# Fitting a minibinder to a Candida glabrata protein

The surface this binder covers centers on one helix of the target, a Candida glabrata protein encoded on chromosome K. That helix mixes greasy side chains with charged and polar ones, and it is flanked by another helix, several strands and a few loops. An 87-residue minibinder lies across the patch, touching it mainly with its second and third helices.

The target sequence: MEGRVQYEGTNVEIDLSNFSQCSEYIKNQILPTMLGEPNTEFNYITTKVSKNDKIKDKVSSLEKNVKDNNFVIIASYGDHIQKMVTIVEILKKNFAKDTKLHQWNRLHSFEHIKPEKNELLEVRTKVPIMVTALSLADEKEAPQKLTMASNQFYRQS

The starting binder: FEKAVKKLKKRINSFHPPSPTVAYFLSIVKGMVDDLEEYLDYKLKKIGKEKDKEEKEKEEEKEIEEMEKVLEKLLKRMIQVFKVMLQ

Computed backbone of the complex, before any changes:
């Protein structure tokens, strides 16, 4: 993939077209800065959504994950986000009949920097990163990482 | 739902986007609509095997109505994502 990628102003050695590589970077380098390490601040598992995931299969696996774990963190970037948003909304529909599924989101971005056709200029494009936390746990038990204003997570009904 | 989706797709396909950013946004919307159509088709096929005709029709209408609400929520959420792209 042409150009270079930055996260928070620092160059990152990832290829945005490589879903597995980017997802591992998000999981290992970005999520801990937002949420703390797993099993330190609060217990969570992580999962990812690709634009190529089948909705019915991913909804089913997420339903199990949410029932089996206190918090499930979903992350996607760029072109993968639309599938993630779609899957989460369908999942919430399935739970609305029986149980309230709580949701928090945070949006961030990579910057993709590539040369313009004239080679003297660079074009900087923001590539969104979306992080969603899901839980069946009581809203009063939400960890501070999700509720503190400085952490920029917001509730979604 | 099918009528609304067909209208939306025709409008997207006939519209000449004024910028690459708008073109990208429209491609995202079309993808979401395609995904919801696929999922709705799956749910409707699942309904038909075990119910009488009247109960089947009521459940189908409910699924269609729920998918319309999901689509509306998706459009709102994707606007938030696009605000990040525009910053």
């Amino acid at each position: 993939m042409e150009g270079r990628v930055q996260y928070e102003g620092t160059n990152v050695e990832i290829d945005l077209s490589n879903f597995s590589q980017c997802s591992e970077y998000i999981k290992n380098q970005i999520l801990p800065t937002m949420l703390g390490e797993p099993n330190t601040e609060f217990n969570y598992i992580t999962t990812k959504v690709s634009k190529n995931d089948k909705i019915k299969d991913k909804v089913s696996s997420l339903e199990k994950n949410v029932k089996d774990n206190n918090f499930v963190i979903i992350a996607s970037y760029g072109d993968h986000i639309q599938k993630m948003v779609t899957i989460v909304e369908i999942l919430k529909k399935n739970f609305a009949k029986d149980t309230k599924l709580h949701q928090w989101n945070r949006l961030h971005s990579f910057e993709h920097i590539k040369p313009e056709k004239n080679e003297l200029l660079e074009v900087r494009t923001k590539v969104p990163i979306m992080v969603t936390a899901l839980s069946l746990a009581d809203e009063k038990e939400a960890p501070q990482k999700l509720t503190m204003a400085s952490n920029q997570f917001y509730r979604q009904s | 739902f099918e009528k609304a989706v067909k209208k939306l797709k025709k409008r997207i396909n006939s519209f000449h986007p004024p910028s690459p950013t708008v073109a990208y946004f429209l491609s995202i919307v079309k993808g979401m609509v395609d995904d919801l159509e696929e999922y709705l088709d799956y749910k409707l096929k699942k309904i038909g095997k075990e119910k009488d005709k009247e109960e089947k029709e009521k459940e189908e209408e409910k699924e269609i109505e729920e998918m319309e609400k999901v689509l509306e929520k998706l459009l709102k959420r994707m606007i938030q994502v696009f605000k990040v792209m525009l910053q």

Each candidate mutates the running best and is compared with it. However believable they look, the structures and binding effects here all come from computation, and none has been measured.

## Around the target's Tyr154 and Lys83

The first candidate, Q80V, replaces a glutamine in the binder's third helix that hydrogen-bonds to the target's Tyr154. The mutation is predicted to be tolerated, with no real gain, so the starting design stays. Valine only grazes the target's Leu107 and Tyr154, while binder Arg77 trades its hydrogen bond to Gln156 for other polar contacts. The bond to Tyr154 seems dispensable.

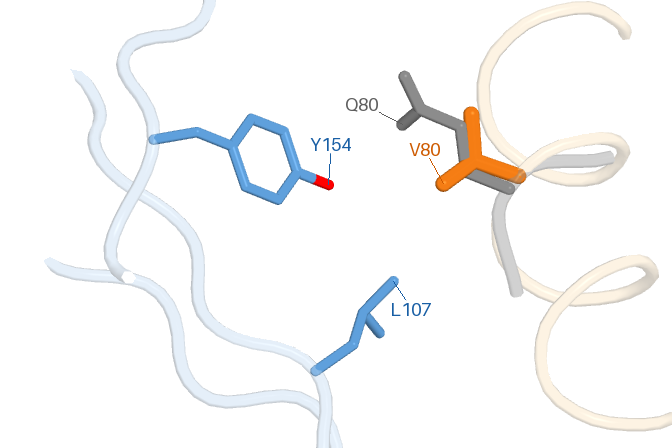
Q80V beside the target's Leu107 and Tyr154, with the old side chain in gray, the new one in orange and target residues in blue. Only one of the repeated predictions is pictured each time, with dashes for its possible hydrogen bonds; the text follows the consensus of the predictions, so the two can differ.

On the binder's second helix, D35L removes an aspartate that rests against the target's Ile55 and Lys83. This is predicted to impair binding. Leucine touches Gln82 and Lys83 instead, and binder Ile28 and Tyr42 lose their target contacts. A negative charge probably suits the neighborhood of Lys83 better than a hydrocarbon does.

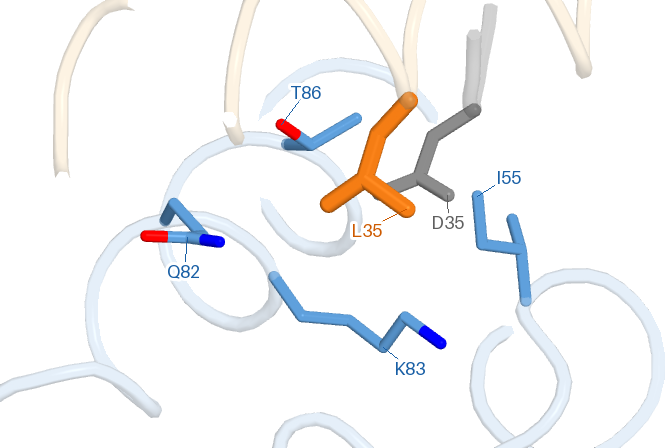
D35L with the target's Ile55, Gln82, Lys83 and Thr86.

## Along the target's central helix

E63D/L74P alters two residues of the third helix: Glu63, which forms a salt bridge with the target's Lys93, and Leu74, which lies across Val85, Thr86 and Glu89. By the model, this candidate is far less likely to bind, and it finds no reliable position on the target. Proline disrupts helices and aspartate has less reach than glutamate, so either could contribute.

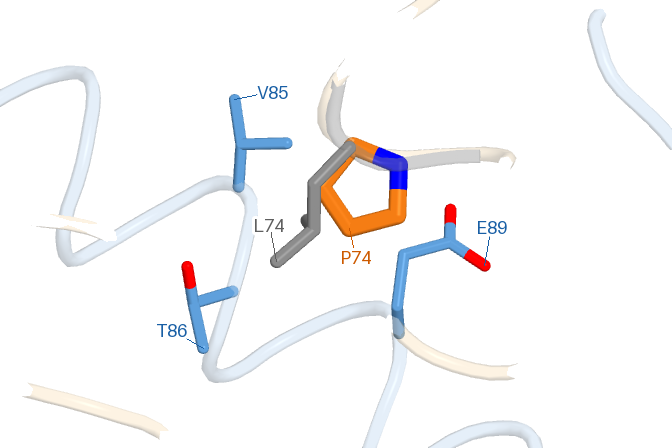
L74P with the target's Val85, Thr86 and Glu89.

In M32R/M85Y, the binder gives up methionines that touch the target's Gln82 and Pro128, respectively. The pair is predicted to be severely damaging. With no dependable docking to inspect, we can only guess that a new charge or a rigid ring fits poorly where a flexible, nonpolar chain sat.

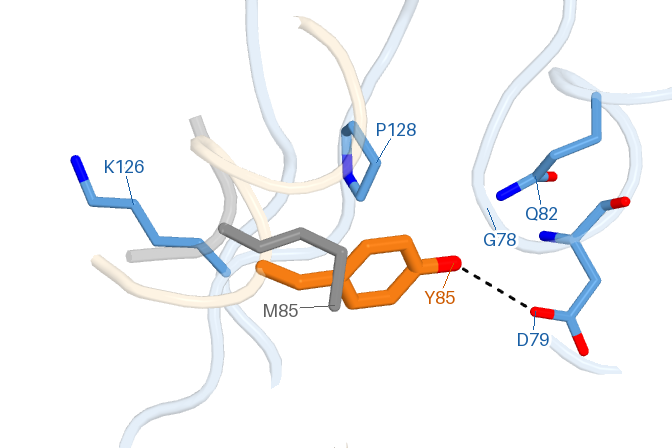
M85Y with the target's Gly78, Asp79, Gln82, Lys126 and Pro128.

L36Y enlarges a second-helix leucine that just brushes the target's Thr86 and Ile90. The predicted harm is large, and the model cannot place this binder with any certainty. The leucine's faint contacts do not explain so big an effect. Perhaps tyrosine is too bulky for the space, or disturbs the binder's own fold.

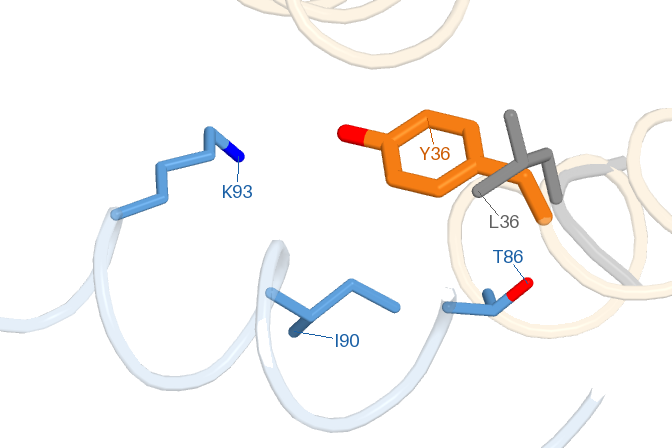
L36Y with the target's Thr86, Ile90 and Lys93.

Binder Glu66 both leans on the target's Lys93 and forms a salt bridge with it, and E66I removes its charge. The change is predicted to be harmless, though not helpful, and is set aside. Isoleucine still lies against Lys93, whose long hydrocarbon stem can accept a nonpolar neighbor. Binder Glu63 may supply enough charge pairing alone.

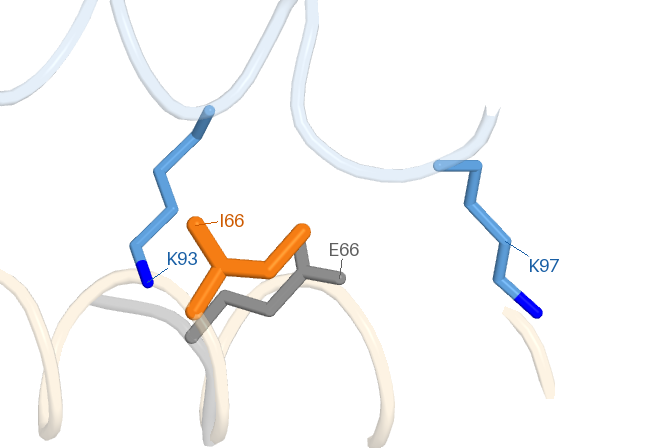
E66I with the target's Lys93 and Lys97.

## The loops and the edges of the patch

Y24W/K62N changes binder Tyr24, which touches and hydrogen-bonds to the target's Asp79, and binder Lys62, which sits near the like-charged Lys97. Together they are predicted to leave binding about where it was. Tryptophan keeps both interactions with Asp79, as an aromatic hydrogen-bond donor can, and asparagine makes no lasting target contact. Removing the apparent repulsion brings no net gain in this pairing, which is not kept.

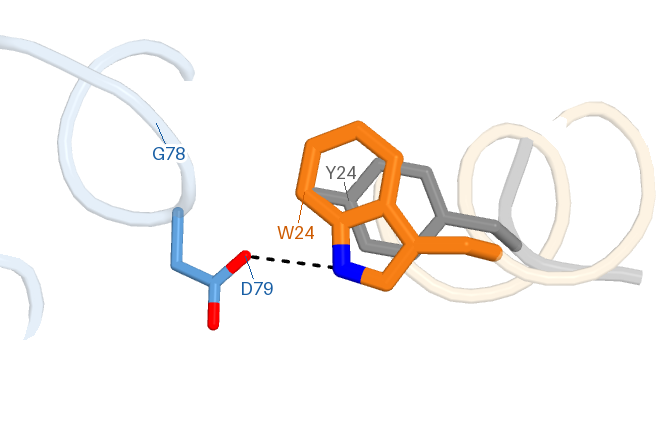
Y24W with the target's Gly78 and Asp79.

Q80I returns to the binder glutamine that hydrogen-bonds to the target's Tyr154. Predicted binding is essentially unchanged, so the starting design remains the running best. Like valine, isoleucine only skims Leu107 and Tyr154, which suggests that this position contributes little.

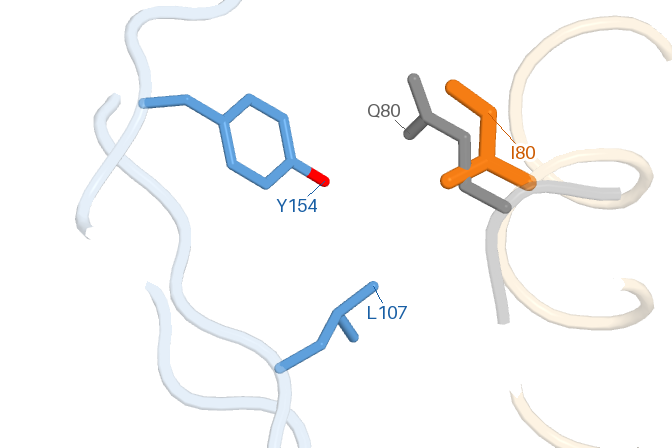
Q80I with the target's Leu107 and Tyr154.

Binder Arg77 rests on the target's Val85 and Gln156 and hydrogen-bonds to the latter. R77Q makes it shorter and neutral. This is predicted to improve binding, and the candidate becomes the running best.

Glutamine stays against Val85 and Gln156 but directs its hydrogen bond to the target's Glu89. Binder Lys73 gains a salt bridge to Glu89 too, although it also comes near the positive Lys92, and binder Gln80 lets go of Tyr154. A plausible reading is that a neutral amide satisfies Glu89 without crowding more positive charge into a lysine-rich area.

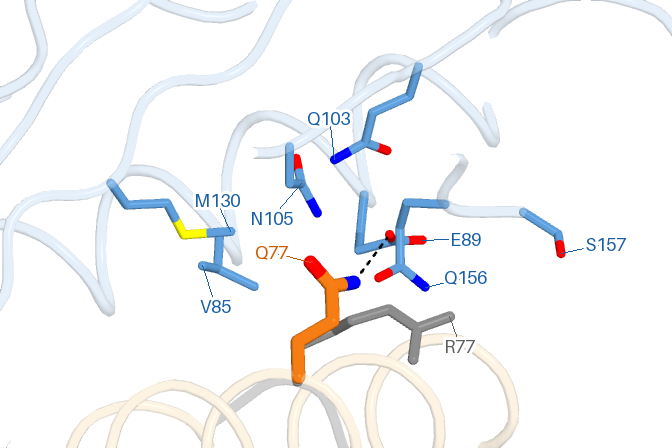
R77Q with the target's Val85, Glu89, Gln156 and neighboring residues.

## The target's Gln82 to Lys93 and their surroundings

With Gln77 in place, E66Q/L74F changes the binder's Glu66, salt-bridged to the target's Lys93, and its Leu74, seated on Val85, Thr86 and Glu89. The combination is predicted to be harmful. Gln66 still touches Lys93 but cannot form the bridge. Phe74 contacts Gln82 and Val85, leaving Thr86 and Glu89, and binder Lys73 loses its bridge to Glu89. Since E66I was tolerated, the bulky ring is the likelier cause, though it is not tested alone.

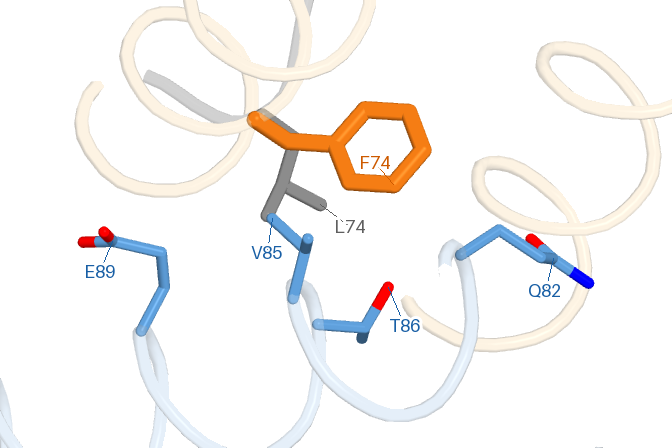
L74F with the target's Gln82, Val85, Thr86 and Glu89.

L36I swaps binder Leu36, which in the running best lies against the target's Ile90, for its isomer. The model predicts no meaningful difference, and leucine stays. Isoleucine makes light contact with Thr86 and Ile90. Unlike tyrosine, it keeps leucine's size and nonpolar character, which may be what this spot needs.

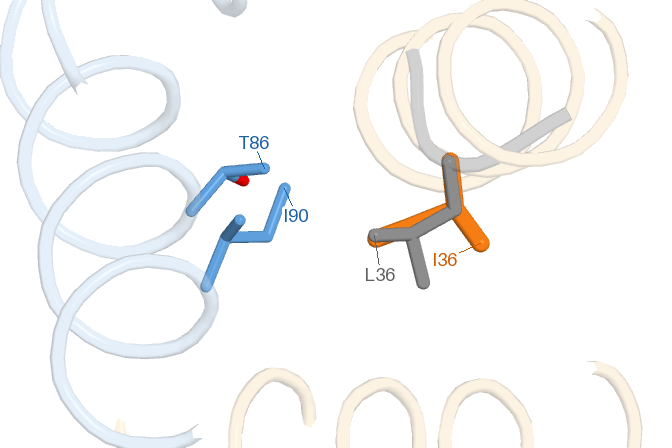
L36I with the target's Thr86 and Ile90.

I28V trims a second-helix isoleucine that touches the target's Gln82. It is predicted to be tolerated but offers no advantage and is not adopted. Valine still reaches Gln82, so the missing carbon apparently matters little.

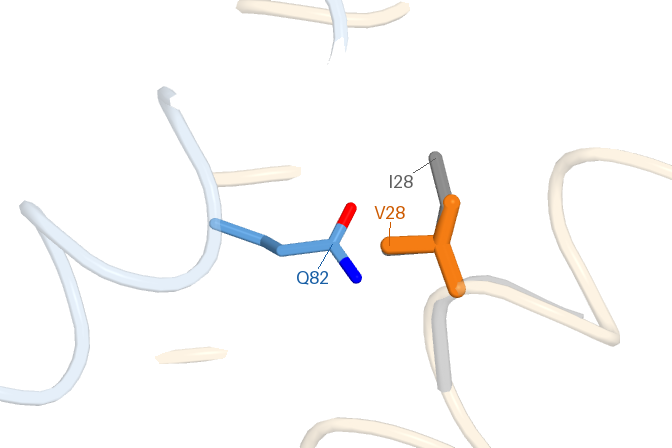
I28V with the target's Gln82.

M78V/V84S shrinks or polarizes two third-helix residues: Met78, which contacts the target's Gln82 and Val85, and Val84, which covers Leu107 and Pro128. The resulting binder is less likely to bind, by the model. Val78 has no consistent partner, Ser84 only grazes Leu107 and Lys126, and binder Val81 loses touch with the target's Ile81. Reduced nonpolar coverage is the likely cost, but it cannot be divided between the two mutations.

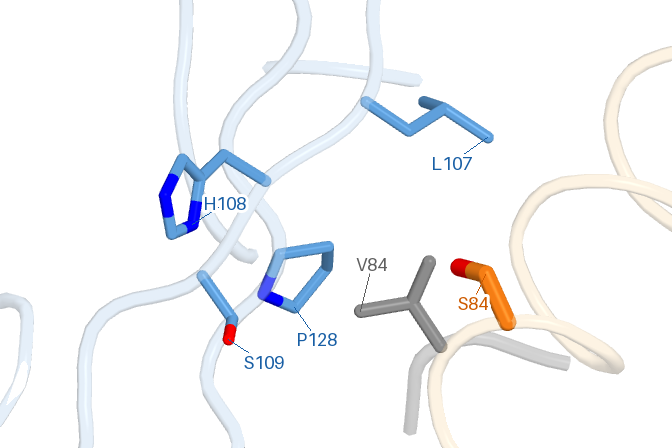
V84S with the target's Leu107, His108, Ser109 and Pro128.

E63K reverses the charge of binder Glu63, a salt-bridge partner of the target's Lys93. The reversal is predicted to be damaging. The new lysine holds no stable contact with the target, and binder Glu66 loses its bridge to Lys93 as well. Set beside E66I, this suggests that Lys93 can spare an acidic partner but does poorly when a positive charge takes the place of Glu63.

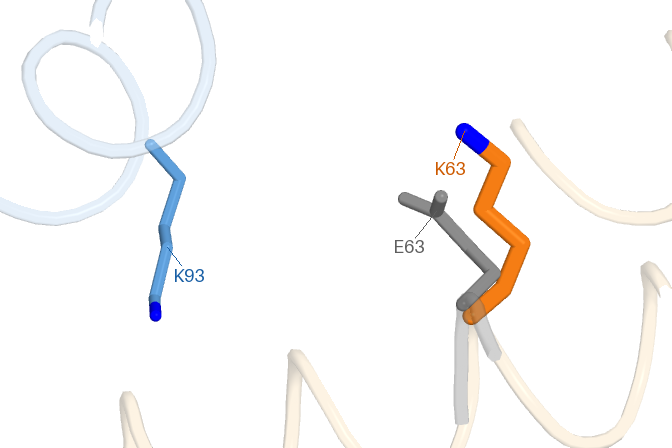
E63K with the target's Lys93.

I28L/Y42W changes two second-helix residues, Ile28 against the target's Gln82 and Tyr42 against its Lys56. This pair is predicted to be advantageous, and it joins R77Q in the running best. Both new side chains keep the old partners, and binder Tyr24 adds a hydrogen bond to the backbone of Asp79. Leucine generally suits helices better than isoleucine, and tryptophan offers a broader face to a lysine's stem. Either could help, and neither is tested separately.

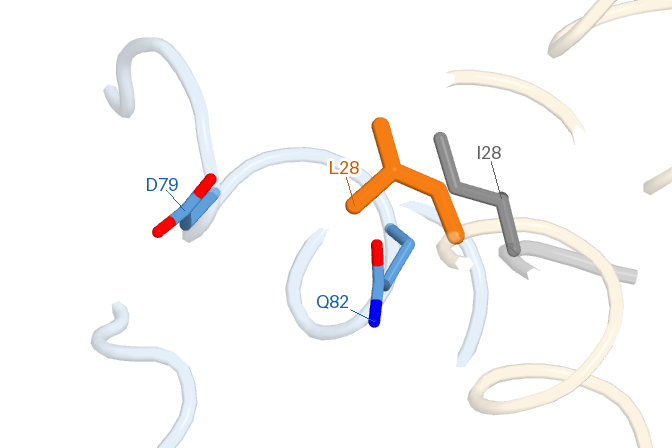
I28L with the target's Asp79 and Gln82.

L36P puts proline in place of binder Leu36, now in light contact with the target's Thr86 and Ile90. It is predicted to impair binding severely, and is dropped. Proline touches Thr86, but the binder shifts on the target, and its Tyr24 loses both its close packing with Asp79 and the backbone hydrogen bond. Proline lacks the amide hydrogen that a helix relies on, so a distorted second helix could explain losses this far away.

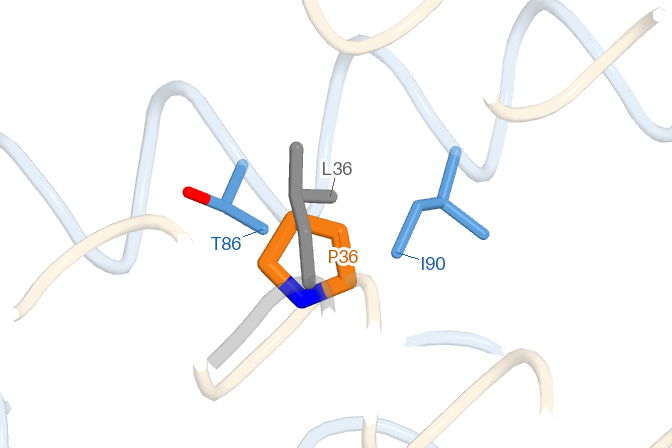
L36P with the target's Thr86 and Ile90.

## The interface as a whole

The best design overall carries I28L/Y42W/R77Q. By the model, it is far more likely to bind than the starting design, and its interface is predicted with confidence.

Its sequence: FEKAVKKLKKRINSFHPPSPTVAYFLSLVKGMVDDLEEYLDWKLKKIGKEKDKEEKEKEEEKEIEEMEKVLEKLLKQMIQVFKVMLQ

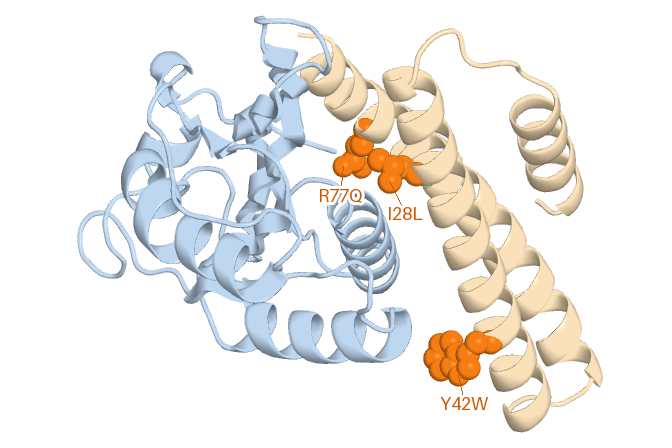
The whole final complex, with the target in pale blue, the binder in pale orange and the side chains that differ from the start as orange spheres.

The predictions favor nonpolar coverage from the binder's third helix: Leu74 on the target's Val85, Thr86 and Glu89, Met78 on Gln82, and Val81, Val84 and Met85 around Pro128. On the second helix they favor an aromatic hydrogen-bond donor at 24 for Asp79, an aliphatic residue at 28 for Gln82, and a leucine-sized one at 36. Tyr39 covers Ile55 and Ile90, and an aromatic at 42 meets Lys56, with Leu28 and Trp42 favored as a pair.

Among polar contacts, the model prefers acids at binder positions 35 and 63, facing the target's Lys83 and Lys93, and glutamine at 77, which shares Glu89 with binder Lys73. Positions 66 and 80 appear more forgiving.

The predictions argue against proline in either contacting helix, tyrosine at 36, leucine at 35 and a positive charge at 63. They also disfavor M32R/M85Y, E66Q/L74F and M78V/V84S, so although these were tested only as pairs, the safer course is to keep those nonpolar side chains close to their present size and character.